# Editing a nanobody against a Balneolaceae response regulator receiver domain

The target is a response regulator receiver domain-containing protein from Balneolaceae.

Target sequence: MERINKLKKAIHKTLLDKSSESMTVSEDNPIKVLVVDDDELTRKLIVRLLERNTKAQVTSLSNGIEGLEYIKSHYPDLVILDLMLPGMTGFEILQKMREEELLEKHTKVILVTAKSRPEDVERGFELSADEFISKPFQPQEFIVRIKKVLNKTD

Starting nanobody, numbered sequentially along the chain: EVQLVESGGGLVQAGGSLRLSCAASGRTELIILTGWFRQAPGKERTFVARINWETGKTYYADSVKGRFTISRDNAKNTVYLQMNSLKPEDTAIYYCAAIDEGVFGFYIQYWGQGTQVTVSS

Structure prediction before any mutation:
């Protein structure tokens, strides 16, 4: 247990160092980001972090059905998706995106959840999300992960 | 950091078999799941199989059930995909993936470089 905790602390420090380094590499071409999260505080935090640290054009929604309809109509470059949404869950949205081939080839998906049970991680793994983030998250780690996903083009 | 290296891909006739290997190295102590995905040309990457690192429990996509078997060797930090009764539609780049427990509630997903499997008719 102590060995694993030491390893987790080292990973955290490495992520913080990378966040500071990567903040100088912002691009000028606006990326379209959709945030779907029914928790107002988390949704506003994510939007604020994106607007402060990227040049992304950010749209936010609080409902899964509206989220899926937006994806079908606007083809965002990145979707940040809460798993526990009213209407249609984040898993159901991601599954429909895969089954119906509604996304452009380059669209990236980050799952964000307050639920970290093994089944949720297993389901997110199977659905081929680009990243899986549990709430609560550290803002600097979140930004590092977002930039990492966006830098994995093609 | 975790590094994943796939091997064992190649050309095989329909009905044949291949065994893929995925060696994990680096900080593997926090890995909780490993598995295989595949990507046909012009298609999205799709799930094939996963194995729980601790329990050994497996799960398969419907398209490969009964033909593919995932397994692991804990001592070697290696995951295998035994592919039997191969079909032309199994042609793809096969990717190994792993997810670790992460720090402060986020999970880190790692991908290998991929290995080509081509099934000729």
């Amino acid at each position: 247990m102590e060995r694993i905790n030491k390893l987790k602390k080292a990973i955290h420090k490495t992520l913080l160092d990378k966040s500071s380094e990567s903040m100088t590499v912002s691009e000028d071409n606006p990326i379209k980001v959709l945030v779907v999260d029914d928790d107002e505080l988390t949704r506003k935090l994510i939007v604020r972090l994106l607007e402060r640290n990227t040049k992304a054009q950010v749209t936010s929604l609080s409902n899964g059905i509206e989220g899926l309809e937006y994806i079908k109509s606007h083809y965002p470059d990145l979707v940040i998706l809460d798993l526990m949404l009213p209407g249609m869950t984040g898993f159901e949205i991601l599954q429909k995106m895969r089954e119906e081939e509604l996304l452009e080839k380059h669209t990236k998906v980050i799952l964000v959840t307050a639920k970290s049970r093994p089944e949720d991680v297993e389901r997110g793994f199977e659905l081929s999300a680009d990243e899986f983030i549990s709430k609560p998250f550290q803002p600097q780690e979140f930004i590092v992960r977002i930039k990492k996903v966006l830098n994995k083009t093609d | 950091e975790v590094q994943l290296v796939e091997s064992g891909g190649g050309l095989v006739q329909a009905g044949g078999s291949l065994r893929l290997s995925c060696a994990a190295s680096g900080r593997t102590e926090l890995i909780i799941l490993t598995g295989w995905f595949r990507q046909a040309p012009g298609k999205e990457r799709t799930f094939v199989a996963r194995i729980n690192w601790e329990t050994g429990k497996t799960y398969y996509a419907d398209s490969v059930k009964g033909r593919f078997t995932i397994s692991r060797d804990n001592a070697k930090n290696t995951v295998y995909l035994q592919m039997n009764s191969l079909k032309p539609e199994d042609t793809a780049i096969y990717y190994c993936a792993a997810i670790d427990e992460g720090v402060f509630g986020f999970y880190i997903q790692y991908w290998g470089q991929g290995t080509q499997v081509t099934v000729s008719s």

Every structure and every effect on binding here is a computational prediction, not a measurement.

## 1. Position 99

Say we change isoleucine 99 to methionine in the binder's CDR3. Is the prediction a gain, a loss or no real change in binding? A gain. Ile99 touches the target's Val121, Phe125 and Phe132, while Met99 keeps only Phe125. However, the binder's Gln109 gains a hydrogen bond to the Phe125 backbone, so the flexible methionine may let its neighbors settle better. This variant becomes the parent.

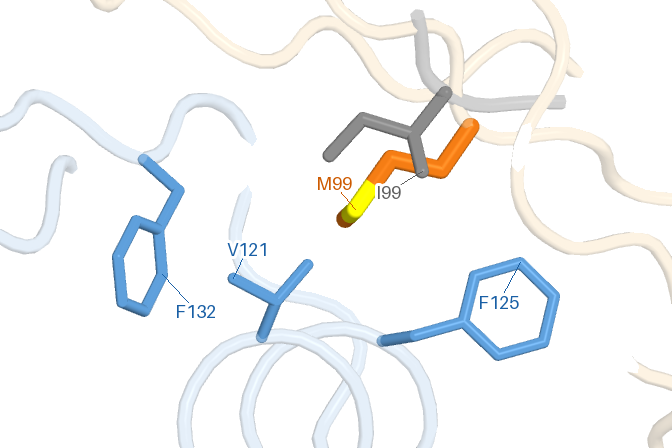
Isoleucine 99 to methionine near Val121, Phe125 and Phe132, with the old side chain gray, the new one orange and target residues blue. Dashes in these pictures mark polar contacts in a single prediction; the discussion ignores those that don't recur across predictions.

## 2. Position 102

Is glycine 102 to valine, in CDR3, likely to make the binder stickier? Yes, it is predicted to be stickier. Neither residue holds a lasting contact with the target, so the effect looks indirect. Valine may stiffen the loop, which gains a backbone hydrogen bond from Gln109 to the target's Asp130. The edit carries forward.

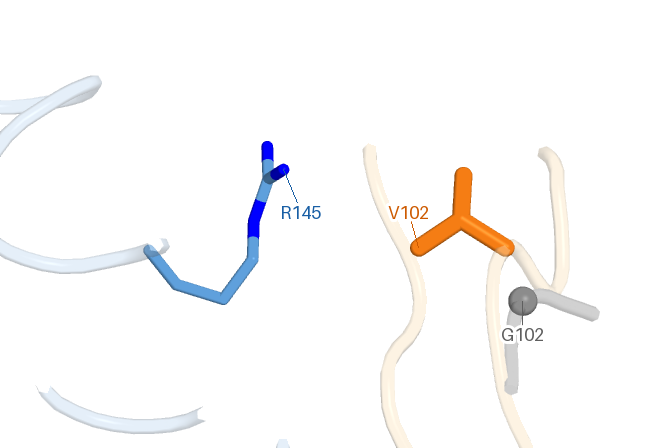
Glycine 102 to valine, with the target's Arg145.

## 3. Positions 97, 105 and 107

Are alanine 97 to isoleucine, glycine 105 to leucine and tyrosine 107 to proline together predicted to strengthen or weaken binding? They are predicted to weaken it greatly, and the binder finds no reliable placement. In the parent, Ala97 touches the target's Phe125, while Gly105 and Tyr107 form backbone hydrogen bonds with its Ser134 and Phe132. Proline lacks the amide hydrogen for such pairing, though any of these CDR3 edits could be responsible. The parent stays.

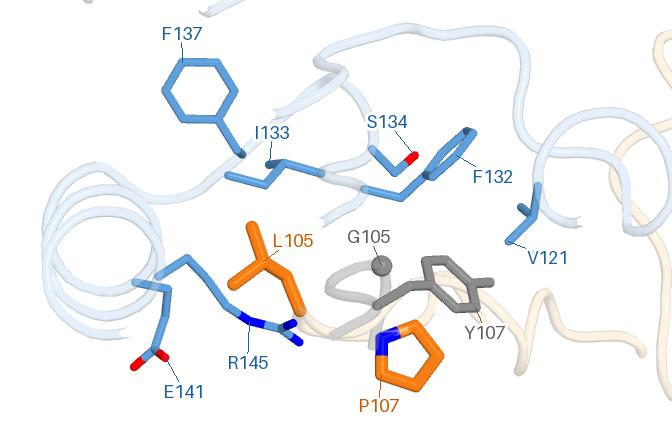
Glycine 105 to leucine and tyrosine 107 to proline, near the target's Val121, Phe132 and Ser134.

## 4. Position 107

In the model, does tyrosine 107 to arginine tighten or loosen the complex? It loosens it sharply. Arginine still reaches the target's Val121 and Phe132, but the backbone pairing with Phe132 disappears, as does that between the binder's Gly105 and the target's Ser134. This nonpolar patch probably suits an aromatic ring better than a charge. The parent keeps Tyr107.

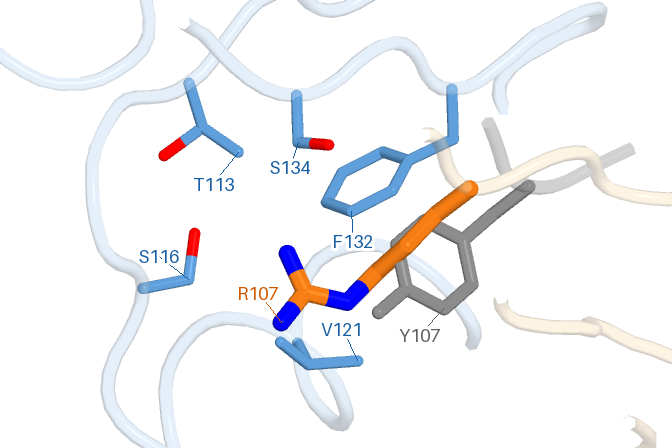
Tyrosine 107 to arginine, with the target's Val121, Phe132 and Ser134.

## 5. Position 50

Suppose we put arginine 50 to histidine into CDR2. Should we expect a gain, a loss or no real change? A predicted loss. Arg50 lies against the target's Phe125 and forms salt bridges with its Glu122 and Glu126. Histidine, shorter and mostly neutral, touches the same residues but replaces the bridges with a hydrogen bond to Glu126. The edit is dropped.

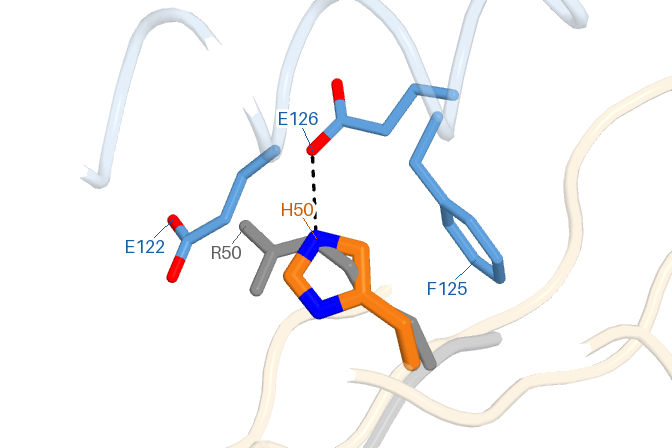
Arginine 50 to histidine, with the target's Glu122, Phe125 and Glu126.

## 6. Position 106

Would phenylalanine 106 to leucine, in CDR3, make the binder stickier? No, it is predicted to be far less sticky. Phe106 nestles among the target's Ile133, Phe137, Glu141, Phe142 and Arg145, whereas leucine reaches only Arg145. The smaller side chain apparently cannot fill this pocket, and Phe106 stays.

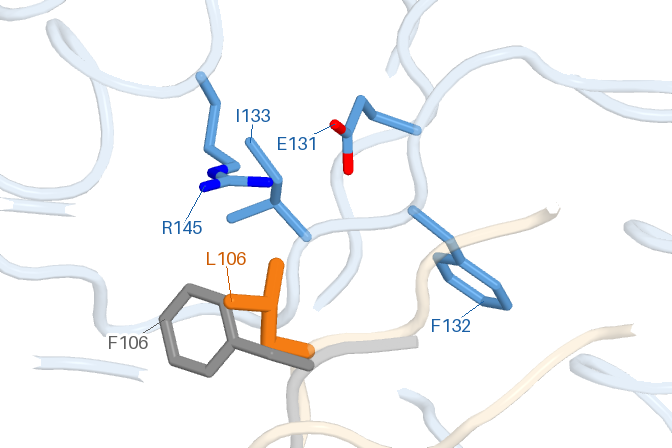
Phenylalanine 106 to leucine near the target's Ile133 and Arg145, with the old binder laid onto the new pose.

## 7. Position 50 again

Is arginine 50 to lysine predicted to strengthen or weaken binding? It is predicted to weaken it. Lysine keeps the salt bridges to the target's Glu122 and Glu126 and the contact with Phe125, so the contacts do not explain the loss. Arginine's broad, flat tip may fit the site better. The parent is unchanged.

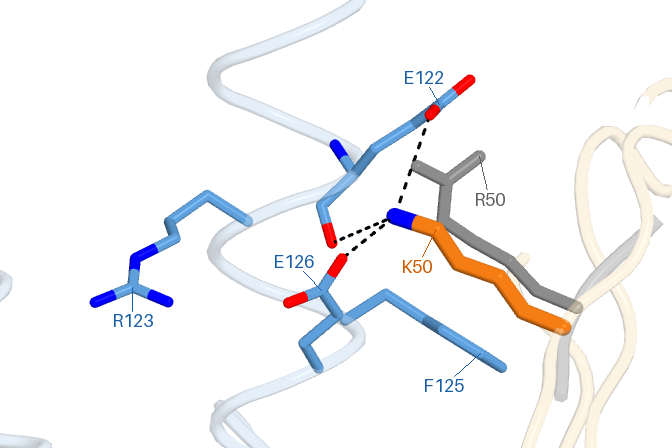
Arginine 50 to lysine, with the target's Glu122, Phe125 and Glu126.

## 8. Positions 32, 106 and 107

Do isoleucine 32 to proline, phenylalanine 106 to asparagine and tyrosine 107 to glycine tighten or loosen the modelled complex? They loosen it severely, leaving no trustworthy pose. In the parent, CDR1's Ile32 only grazes the target's Val121, while Phe106 and Tyr107 are well engaged. Losing those rings is a plausible cause, given variants 4 and 6, but the proline may contribute. None of the edits is kept.

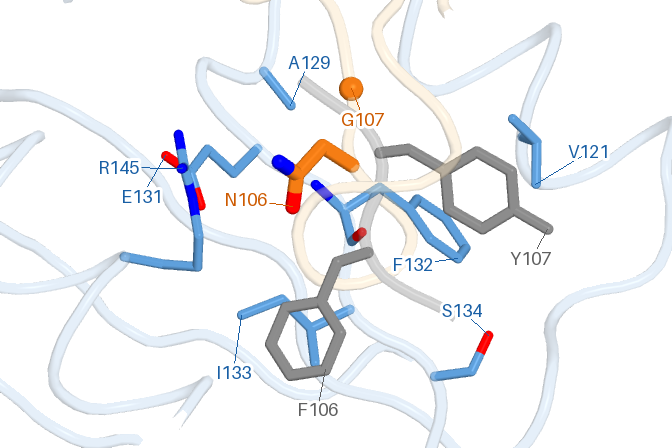
Phenylalanine 106 to asparagine and tyrosine 107 to glycine, laid onto the parent's pose near the target's Val121, Phe132 and Ile133.

## 9. Position 108

Say we introduce isoleucine 108 to serine in CDR3. Is that a predicted gain, a loss or no real change? A large gain. Ile108 rests against the target's charged Glu131 and Arg145, and serine hydrogen-bonds to both. A hydroxyl seems to give these residues the polar partner that a hydrocarbon cannot. This is the new parent.

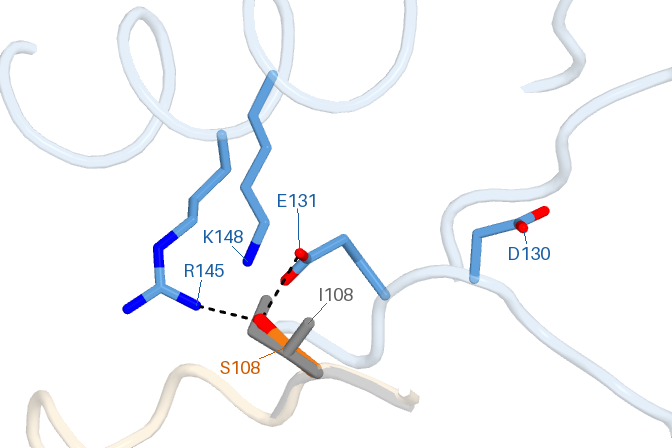
Isoleucine 108 to serine, with the target's Glu131 and Arg145.

## 10. Positions 30, 34 and 109

Are leucine 30 to serine, threonine 34 to methionine and glutamine 109 to leucine likely to make the binder stickier? Yes, stickier in the prediction. In CDR1, position 30 has no stable target contact and position 34 only brushes the target's Phe125, before and after.

In CDR3, Leu109 gives up glutamine's hydrogen bond to Phe125 but still touches that residue and keeps the backbone pairing with the target's Asp130. It also leans on the target's Ser128 and Ala129, and its backbone bonds to Lys152. No edit can be credited alone, and all three carry forward.

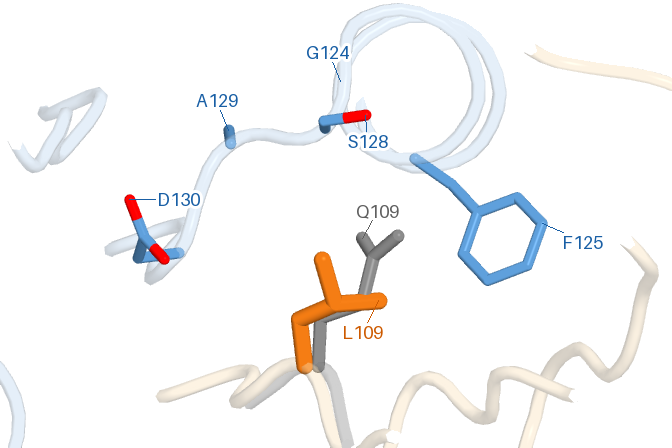
Glutamine 109 to leucine, with the target's Phe125, Ser128, Ala129 and Asp130.

## 11. Position 108 again

Is serine 108 to threonine predicted to strengthen or weaken binding? Neither; predicted binding stays about the same. In this parent, Ser108 hydrogen-bonds to the target's Glu131. Threonine keeps that bond and adds a little contact, suggesting that the hydroxyl is what counts. Serine stays.

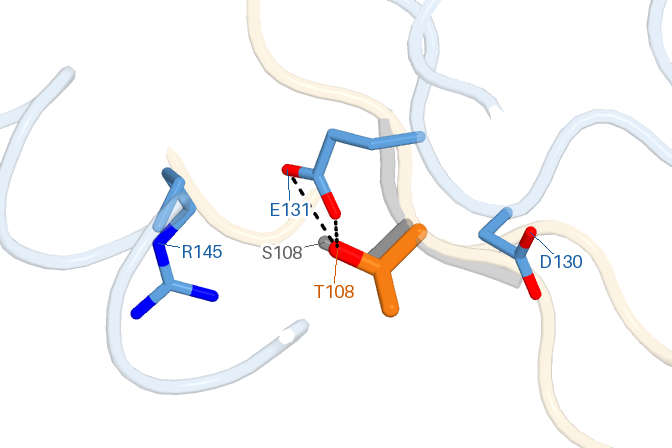
Serine 108 to threonine, with the target's Asp130, Glu131 and Arg145.

## 12. Positions 35, 52 and 99

In the model, do glycine 35 to phenylalanine, asparagine 52 to lysine and methionine 99 to isoleucine tighten or loosen the complex? They loosen it considerably. CDR1's new Phe35 presses on the target's Phe125, CDR2's Lys52 bridges to its Glu122, and position 99 still touches Phe125. But the binder's Leu33 and Phe37 lose hold of Phe125. The added ring may crowd them out, though the edits cannot be separated. The parent stands.

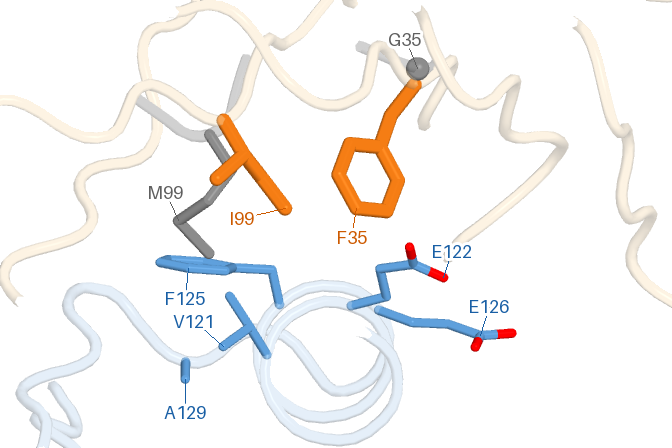
Methionine 99 to isoleucine and glycine 35 to phenylalanine, near the target's Val121, Glu122 and Phe125.

## 13. Position 106 again

Suppose we make phenylalanine 106 to leucine in the current parent. Gain, loss or no real change in predicted binding? A loss, though milder than in variant 6. Leucine now reaches the target's Ile133 as well as Arg145, but still misses Phe137, Glu141 and Phe142. The pocket again seems underfilled, and Phe106 remains.

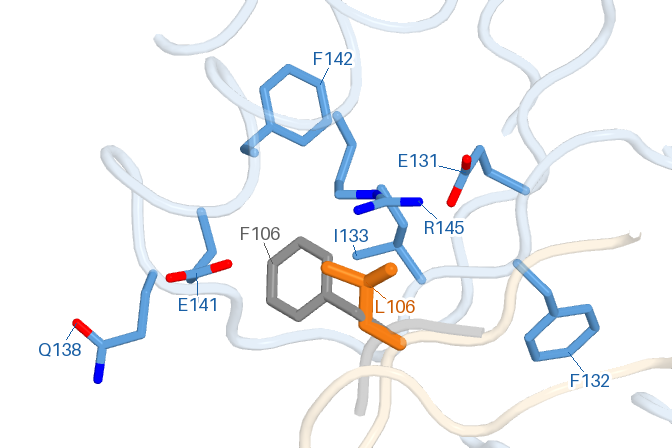
Phenylalanine 106 to leucine, with the target's Ile133, Glu141, Phe142 and Arg145.

## 14. Positions 98, 106 and 108

Would alanine 98 to proline, phenylalanine 106 to leucine and serine 108 to aspartate make the binder stickier? No, it is predicted to be much less sticky, with no dependable binding position. Leu106 is already unfavorable alone. Aspartate could repel the target's Glu131, serine's partner, and proline could distort CDR3 where Ala98 skims the target's Phe125. Their shares are unknown, and the variant is set aside.

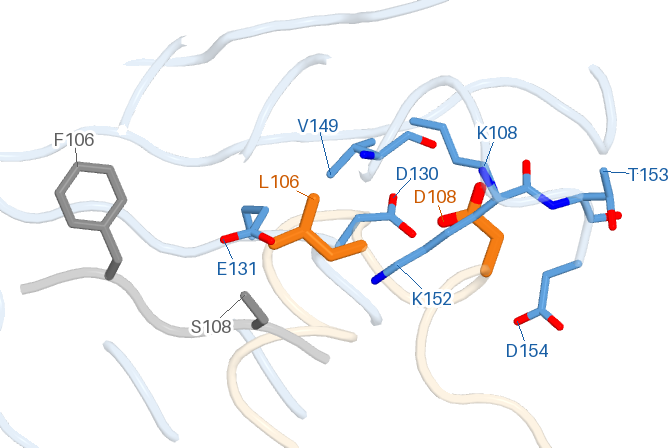
Phenylalanine 106 to leucine and serine 108 to aspartate, laid onto the parent's pose, with the target's Asp130, Glu131 and Lys152.

## 15. Position 109

Is leucine 109 to isoleucine predicted to strengthen or weaken binding? Neither; the prediction hardly moves. Isoleucine keeps the contact with the target's Phe125 and the backbone pairing with Asp130. It loses Ser128, Ala129 and Lys152, so those contacts appear dispensable. Leucine stays.

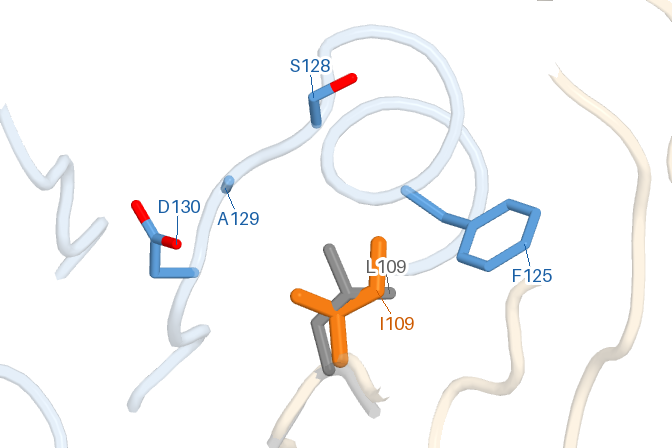
Leucine 109 to isoleucine, with the target's Phe125, Ser128, Ala129 and Asp130.

## What this target wants

The best design is variant 10, which carries Ser30, Met34, Met99, Val102, Ser108 and Leu109. It is predicted to bind far better than the starting nanobody, with a confidently modelled interface.

Final sequence: EVQLVESGGGLVQAGGSLRLSCAASGRTESIILMGWFRQAPGKERTFVARINWETGKTYYADSVKGRFTISRDNAKNTVYLQMNSLKPEDTAIYYCAAMDEVVFGFYSLYWGQGTQVTVSS

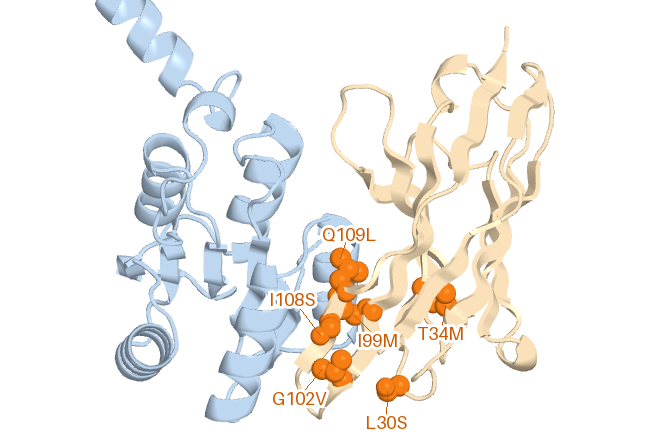
The final complex, with the target pale blue, the binder pale orange and side chains that differ from the start as orange spheres.

The predictions favor a CDR3 whose backbone pairs with the target's Ser134, Phe132 and Asp130 through binder positions 105, 107 and 109. Along that stretch they favor phenylalanine at 106 for the pocket by the target's Ile133 and Phe142, and tyrosine at 107 against its Val121 and Phe132. Position 108 does best with a small hydroxyl side chain facing the target's Glu131, and leucine or isoleucine serves at 109.

The target's Phe125 is the other hub, surrounded by the binder's Leu33, Phe37, Phe47, Ala97 and Met99. Beside it, the target's Glu122 and Glu126 prefer arginine at binder position 50 over lysine or histidine. Valine is favored over glycine at 102, perhaps for loop shape.

The predictions argue against shrinking the ring at 106 or putting arginine at 107. More tentatively, since these came only in combined edits, they discourage proline in the contacting loops, bulk at 35 and a negative charge at 108.